# Nanobody substitutions against a putative XRE family transcriptional regulator

The target is a putative XRE family transcriptional regulator from bacteria.

Target sequence: MADKIQQAALISKNIKHMRELLGWTQSRLASEAGITAAALSKIEKDEGRMPTIVVLRKIAAALGVKPYEITGEDAPEDSGDKTTEFYRKWGELDKLPEQDQRILREMMERFTKK

Starting nanobody, numbered sequentially along the chain: QLQLVESGGGLVQPGGSLRLSCAASGFTFSNWVMAWVRQPHGKGLEYIATINVGGPIIWYSDSVKGRFTISRDNAKNTLYLQMNSLKPEDTAMYYCAKTHWFMYETGDFFYKGQGTQVTVSS

Here is the predicted structure of the unmutated complex.
Amino acid sequence: MADKIQQAALISKNIKHMRELLGWTQSRLASEAGITAAALSKIEKDEGRMPTIVVLRKIAAALGVKPYEITGEDAPEDSGDKTTEFYRKWGELDKLPEQDQRILREMMERFTKK
Amino acid sequence: QLQLVESGGGLVQPGGSLRLSCAASGFTFSNWVMAWVRQPHGKGLEYIATINVGGPIIWYSDSVKGRFTISRDNAKNTLYLQMNSLKPEDTAMYYCAKTHWFMYETGDFFYKGQGTQVTVSS
């Protein structure tokens, strides 16, 4: 979907920019995050795939940032643990009750309008 | 109500220094990426420095790198800009902005304050 592709592109861009500002190679960030360099390379190339929540958290910790700074979500004061809830529901959207699907789509629309 | 109040601007000679402050209220300051943007008279807004929520990731534009230092004090809800080696081309209205990290490239922001004027002149 367009919102999923926009979100993946944003995550990819933020990870790359933050890594470059630290002066780190992909290999360095991958090492610090405890993931393979190949996995990081795929994330940074924006192949239309979201990293898992576990991988996102590892990358964020290595960079010294919060996951929502990478995802572009609003800060948690508005939504609690929004990053965790977003990933849990996103991967199984088809399996959610109809009203939950509508709520998630509205949240994604807010992300793209920013 | 969300407010960003900049202060510390003024008139200074070339080579001088100023420290700008931005007092934030109406949102959880420690959860947001913050930036300084400036607008020279008759020109567009320019992002000059951006700092992530905890402070380790900092971006500077090439026009200020090495001369300006952005910092934040999350306990005091305050953003700072130490400006050294000021030049006449630094003359502008300076604004504190609530933003997201990627926005330093697009020039967008959620909110900016009223600004504080910095004038560098002999």

All structures here are predicted, and every change in binding is a computational model's assessment of them rather than a measurement.

## 1. W32Y

The binder's Trp32 sits in CDR1. It has no assignable contacts, because the starting design cannot be placed reliably on the target. With tyrosine there, the design is predicted to bind more weakly. Its placement is still uncertain, so the contacts offer no explanation.

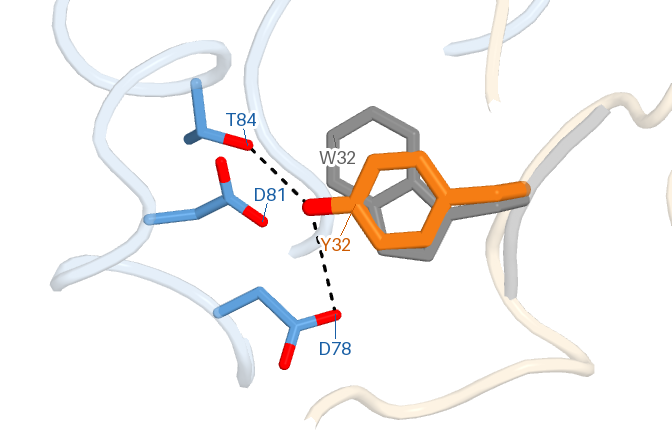
W32Y near target Asp78, Asp81 and Thr84, with the old binder laid onto the new pose (old side chain gray, new one orange, target residues blue). Throughout, dashed lines are the polar contacts of just the one model drawn; the discussion ignores those that don't recur across predictions.

## 2. F102L

Leucine replaces Phe102 in the binder's CDR3, which likewise has no defined partner. The prediction is for weaker binding. Neither version settles into a dependable pose, and the starting design remains the parent.

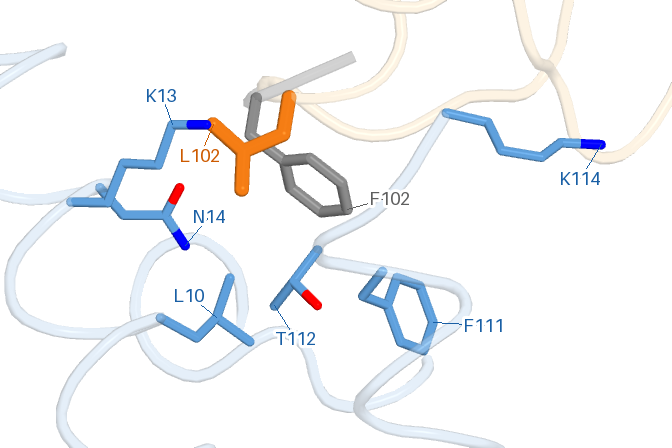
F102L with target Leu10, Lys13, Asn14 and Phe111.

## 3. I57K

This substitution puts a positive charge at the binder's Ile57, a hydrophobic CDR2 residue whose contacts are unresolved. The variant is predicted to bind more weakly. Without a trustworthy pose, there is no telling what the lysine meets.

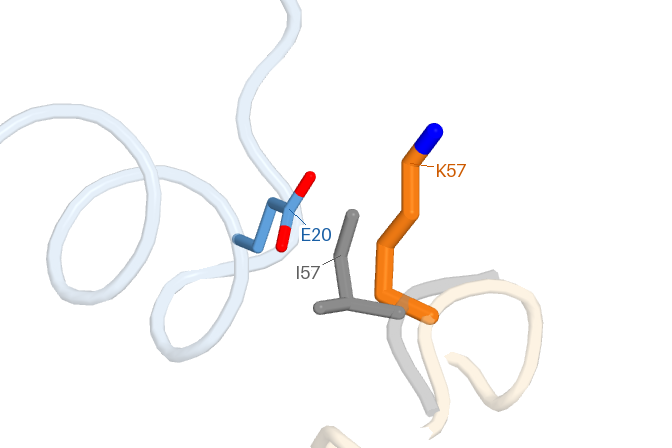
I57K and target Glu20, with the old binder laid onto the new pose.

## 4. V53S

The binder's Val53, also in CDR2 and without established contacts, becomes serine. This design is predicted to bind far more tightly and becomes the parent.

The complex now has a well-defined pose, in which Ser53 hydrogen bonds to target Glu69 through both its backbone and its side chain. A small hydroxyl donor suits a carboxylate, whereas valine can offer it only methyl groups. That pairing probably anchors the loop.

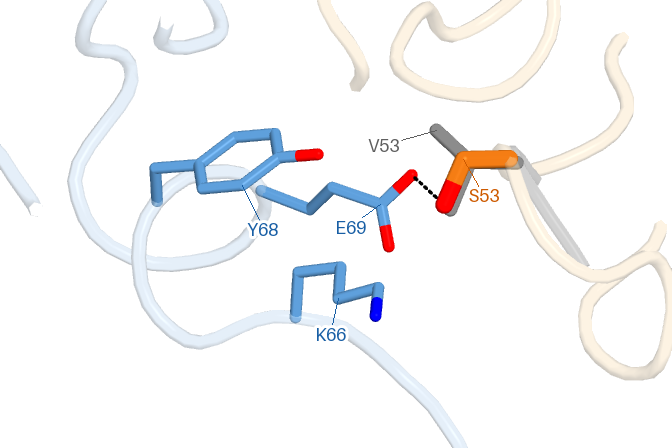
V53S with target Lys66, Tyr68 and Glu69.

## 5. H100S

In CDR3, the binder's His100 hydrogen bonds to the backbone of target Gly72 and to Asp74, against which it also rests. Serine in its place is predicted to bind far more weakly. The defined pose is lost, probably because serine is too short to bridge both partners and has no ring to pack with.

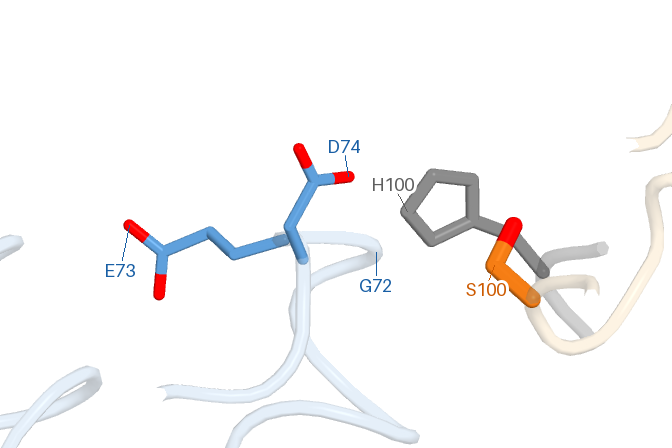
H100S with target Gly72, Glu73 and Asp74.

## 6. I58T

Threonine replaces the binder's Ile58, which lies at the end of CDR2 and only grazes target Leu21. Predicted binding weakens. Threonine makes the same marginal contact, so the interface does not account for the loss.

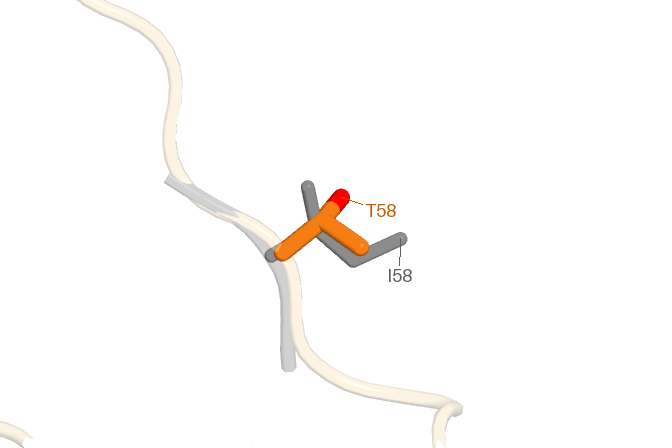
I58T, with the old binder laid onto the new pose and no target residue close enough to draw.

## 7. N31F

The binder's Asn31, in CDR1, hydrogen bonds through its backbone to target Tyr68 and through its side chain to the backbone of Pro76. The phenylalanine variant is predicted to bind far more weakly. It can no longer be placed reliably. A phenyl ring cannot replace the amide's hydrogen bond, and its bulk may also push CDR1 away from the target loop.

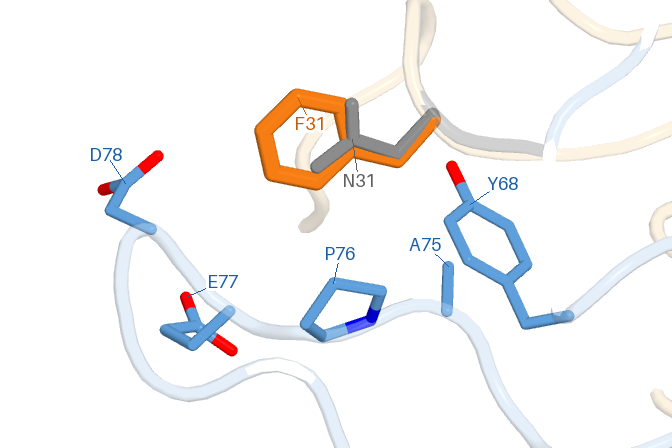
N31F laid onto the earlier design's pose, with target Tyr68 and Ala75 through Asp78.

## 8. S53D

Aspartate replaces the binder's Ser53, a hydrogen bond partner of target Glu69. Much weaker binding is predicted, and the pose becomes uncertain. The likely cause is that a donor has given way to a negative charge facing another carboxylate. Both valine and aspartate lack the hydroxyl that this site appears to reward.

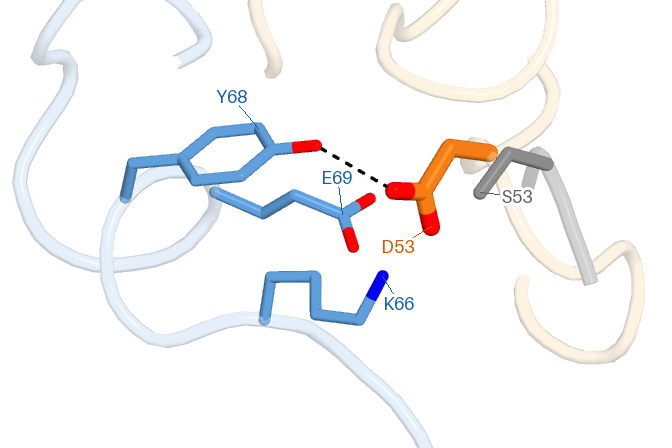
S53D with target Lys66, Tyr68 and Glu69.

## 9. F102Y

In the current parent, the binder's Phe102 lies against target Leu10 and Gly72. Adding a hydroxyl to make tyrosine gives a design predicted to bind more weakly.

The ring keeps both contacts, and binder Tyr104 even gains a hydrogen bond and packing with target His17. The contacts therefore do not explain the result, though the new hydroxyl may be costly to shield from water without a partner.

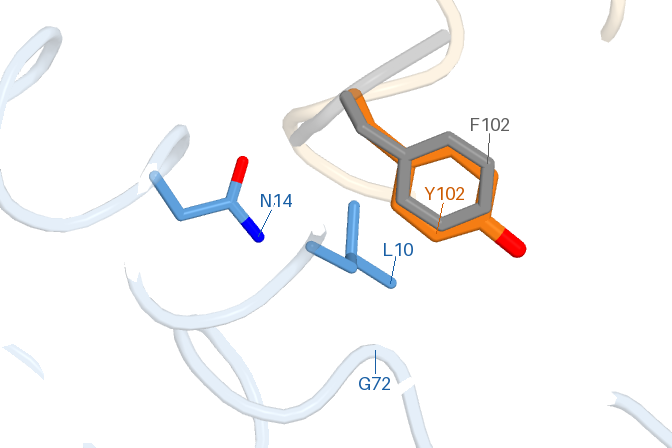
F102Y with target Leu10, Asn14 and Gly72.

## 10. F102L

Leucine is now tried in the Ser53 parent, replacing the binder ring that touches target Leu10 and Gly72. The model predicts weaker binding.

Leu102 contacts target Asn14 and Phe111 instead, while binder Tyr104 gains a hydrogen bond to target His17. A branched side chain may fit beside Leu10 less well than a flat ring does.

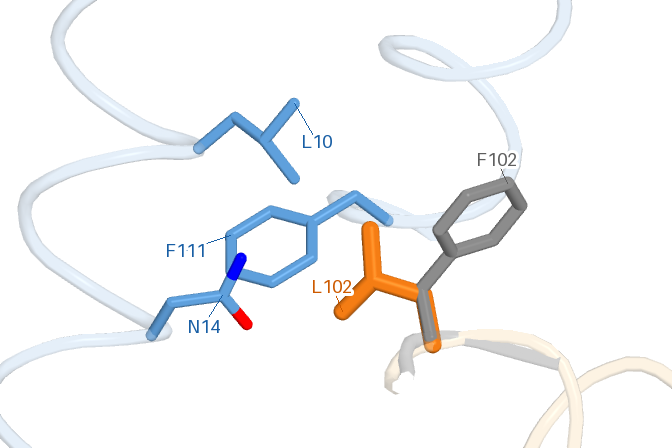
F102L with target Leu10, Asn14 and Phe111, the old binder laid onto the new pose.

## 11. P56T

The binder's Pro56, in CDR2, rests against Gly64 in a target loop. With threonine here, the design is predicted to bind more tightly, so the parent now carries V53S/P56T.

Thr56 hydrogen bonds to the Gly64 backbone, while binder Asn52 loses its own bond to that backbone. Binder Ile57 also gains packing against target Leu21. Glycine leaves its backbone accessible, and threonine supplies a donor that proline lacks. The gain may come from this bond, from a loop freer to settle against Leu21, or from both.

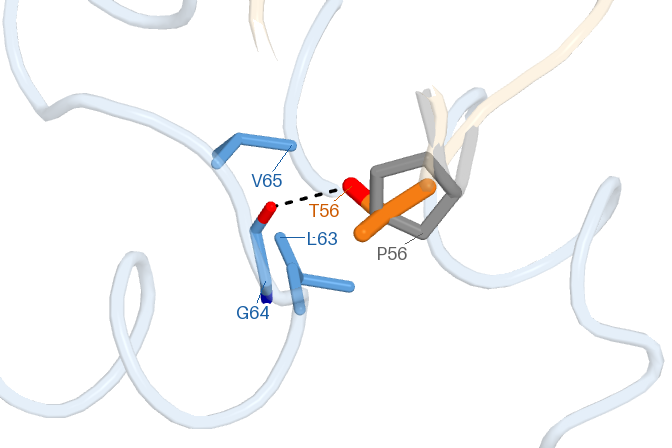
P56T with target Leu63, Gly64 and Val65.

## 12. N52D

The binder's Asn52, in CDR2, both touches and hydrogen bonds to target Glu69. Changing it to aspartate is predicted to weaken binding greatly. No reliable pose remains. The two side chains are nearly the same shape, which points to chemistry: the amide donor is gone, and a like charge probably repels Glu69.

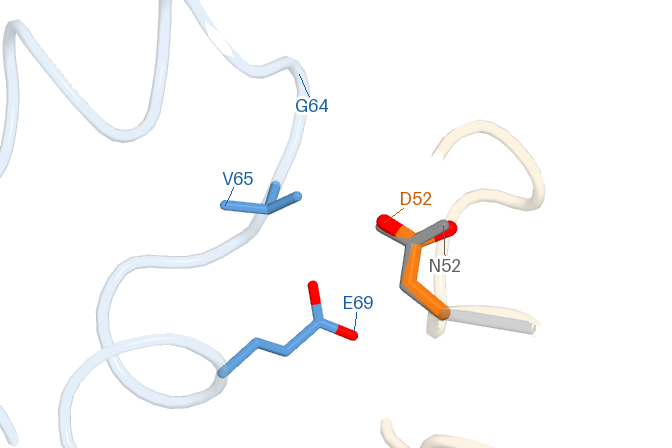
N52D laid onto the earlier design's pose, with target Gly64, Val65 and Glu69.

## 13. I58W

Tryptophan replaces the binder's Ile58, which has only a glancing contact with target Leu21. Predicted binding is essentially unchanged, and the parent keeps isoleucine.

The larger ring also just brushes Leu21. Taken with the threonine result, this suggests that hydrophobic bulk here may support the nanobody's own structure.

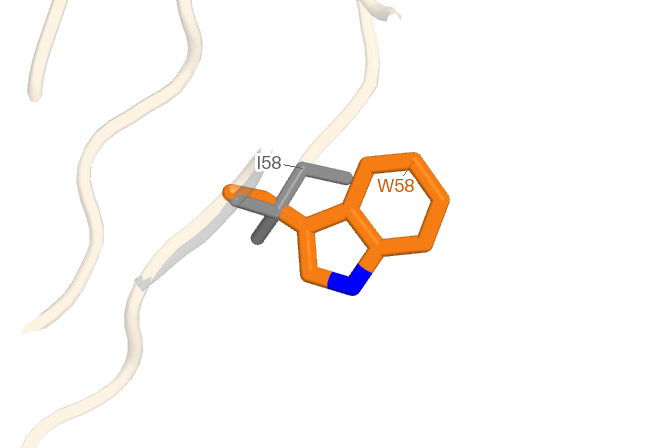
I58W, with the old binder laid onto the new pose and no target residue near enough to show.

## 14. W32Y

In the V53S/P56T parent, the binder's Trp32 lies against target Asp74 and Ala75. The tyrosine variant is predicted to bind far more weakly. Its placement becomes uncertain, which suggests that the broad indole covers this stretch of loop in a way the smaller phenol cannot.

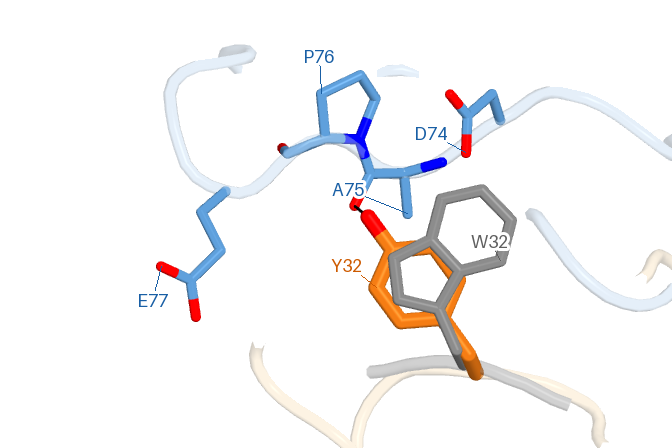
W32Y with target Asp74, Ala75, Pro76 and Glu77.

## 15. H100S

Serine replaces the binder's His100, which in this parent contacts and hydrogen bonds to target Asp74. Predicted binding falls sharply. The pose is again lost, so the improved CDR2 apparently cannot compensate for removing the histidine's reach and ring.

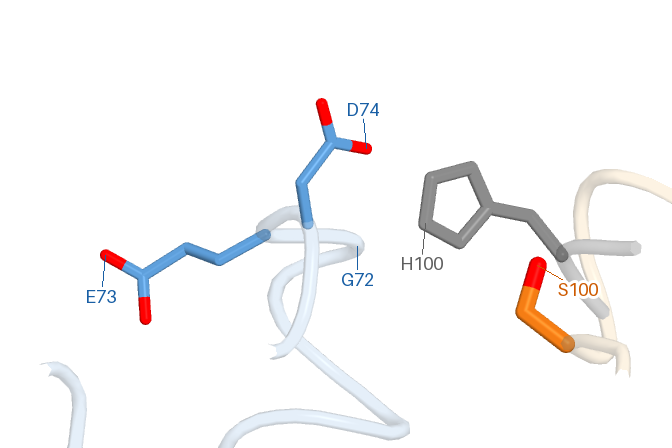
H100S beside target Gly72, Glu73 and Asp74.

## 16. V33A

The binder's Val33, in CDR1, sits against target Glu69. Trimmed to alanine, it yields a design predicted to bind more weakly.

Ala33 has no consistent target contact, and the pose shifts. Binder Trp101 now meets target His17, and binder Phe102 and Glu105 meet target Phe111, but binder Ile57 leaves target Leu21. Valine's bulk probably helps seat the nanobody around Glu69, and the new contacts do not make up for its loss.

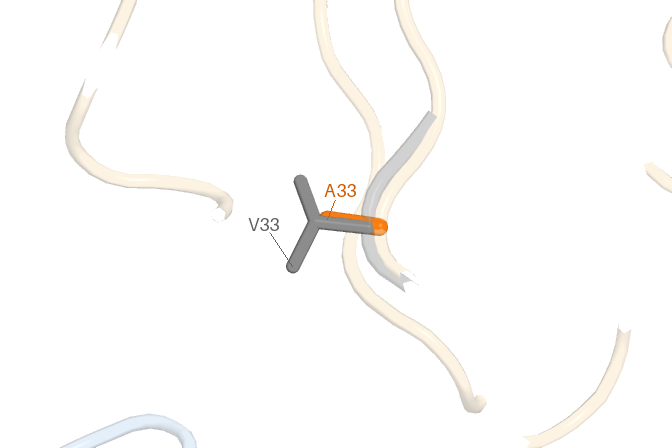
V33A, with the old binder laid onto the new pose and no target residue within drawing range.

## 17. F110D

Aspartate replaces the binder's Phe110, near the end of CDR3, which makes only slight contact with target Asp74. The variant is predicted to bind more tightly and becomes the parent, now V53S/P56T/F110D.

Asp110 sits close to the like charge of Asp74, which should be unfavorable, so its own contact does not explain the gain. Binder His100 does gain packing on target Gly72, and one possibility is that removing the phenyl ring lets CDR3 sit better.

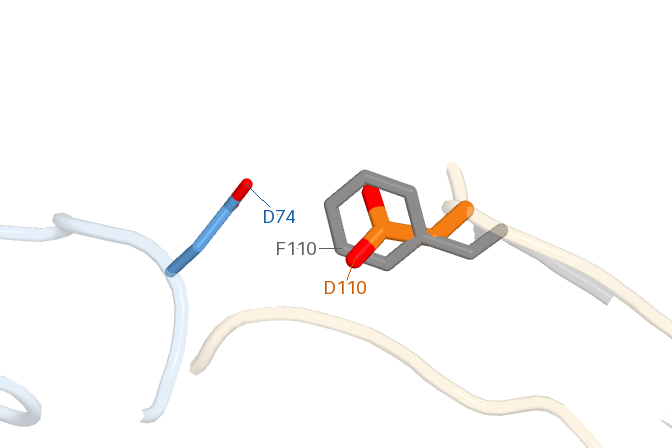
F110D with target Asp74.

## 18. F102H

Histidine takes the place of the binder's Phe102, which contacts target Leu10 and Gly72. The design is predicted to bind about as tightly as the parent, and phenylalanine stays.

His102 keeps only the Leu10 contact. Binder Trp59 and Tyr104 gain packing on target His17, while binder Glu105 loses its hydrogen bond to that residue. Given the tyrosine and leucine results, this position seems to prefer a flat ring no longer than phenylalanine's.

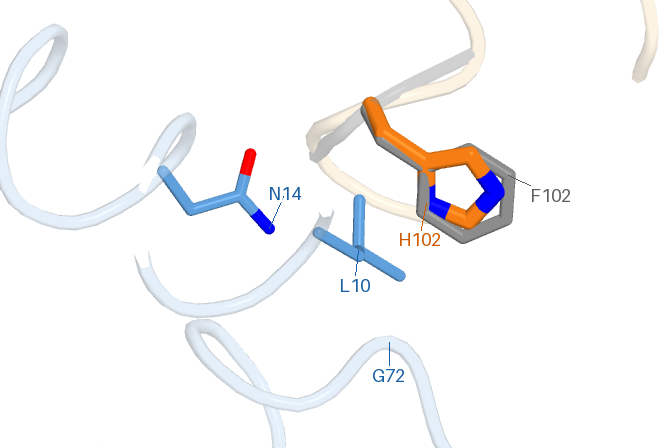
F102H with target Leu10, Asn14 and Gly72.

## The best design and what the predictions favor

The highest-ranked design carries V53S/P56T/F110D. It is predicted to bind far more tightly than the start, and its interface is modelled with confidence.

Final sequence: QLQLVESGGGLVQPGGSLRLSCAASGFTFSNWVMAWVRQPHGKGLEYIATINSGGTIIWYSDSVKGRFTISRDNAKNTLYLQMNSLKPEDTAMYYCAKTHWFMYETGDFDYKGQGTQVTVSS

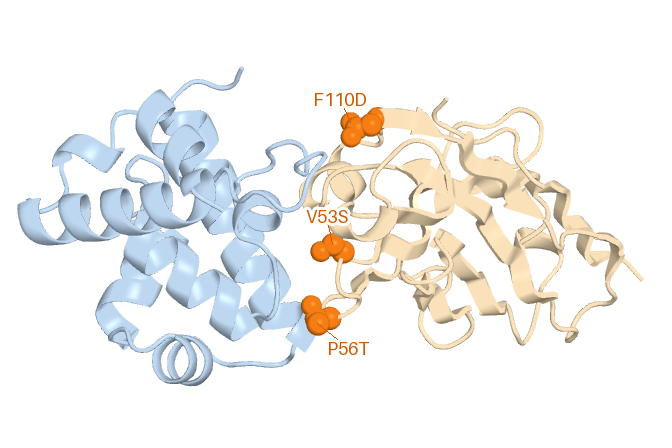
The final complex, with the target pale blue, the binder pale orange and side chains that differ from the start as orange spheres.

The predictions favor a binder that meets the target's acidic loop with hydrogen bond donors. Target Glu69 is central, bonding to binder Asn52 and Ser53 while Val33 packs against it. Farther along, binder His100 engages target Gly72 and Asp74, binder Trp32 covers Asp74 and Ala75, and binder Asn31 bonds to Tyr68 and the backbone of Pro76 and Asp78. Threonine is favored over proline at binder position 56, where it reaches the backbone of target Gly64.

The helical part of the site takes mostly hydrophobic side chains. Binder Ile57, Trp59 and Trp101 gather around target Leu21, although no trial substitutes them in a well-defined pose. Beside target Leu10, binder position 102 does best with phenylalanine or histidine, and at the margin position 58 accepts isoleucine or tryptophan.

The predictions disfavor aspartate at binder positions 52 and 53, valine at 53, a bulky ring at 31, and smaller side chains at 32, 33 and 100. Aspartate is favored at the peripheral position 110, so the acid to avoid is one that replaces a donor facing target Glu69.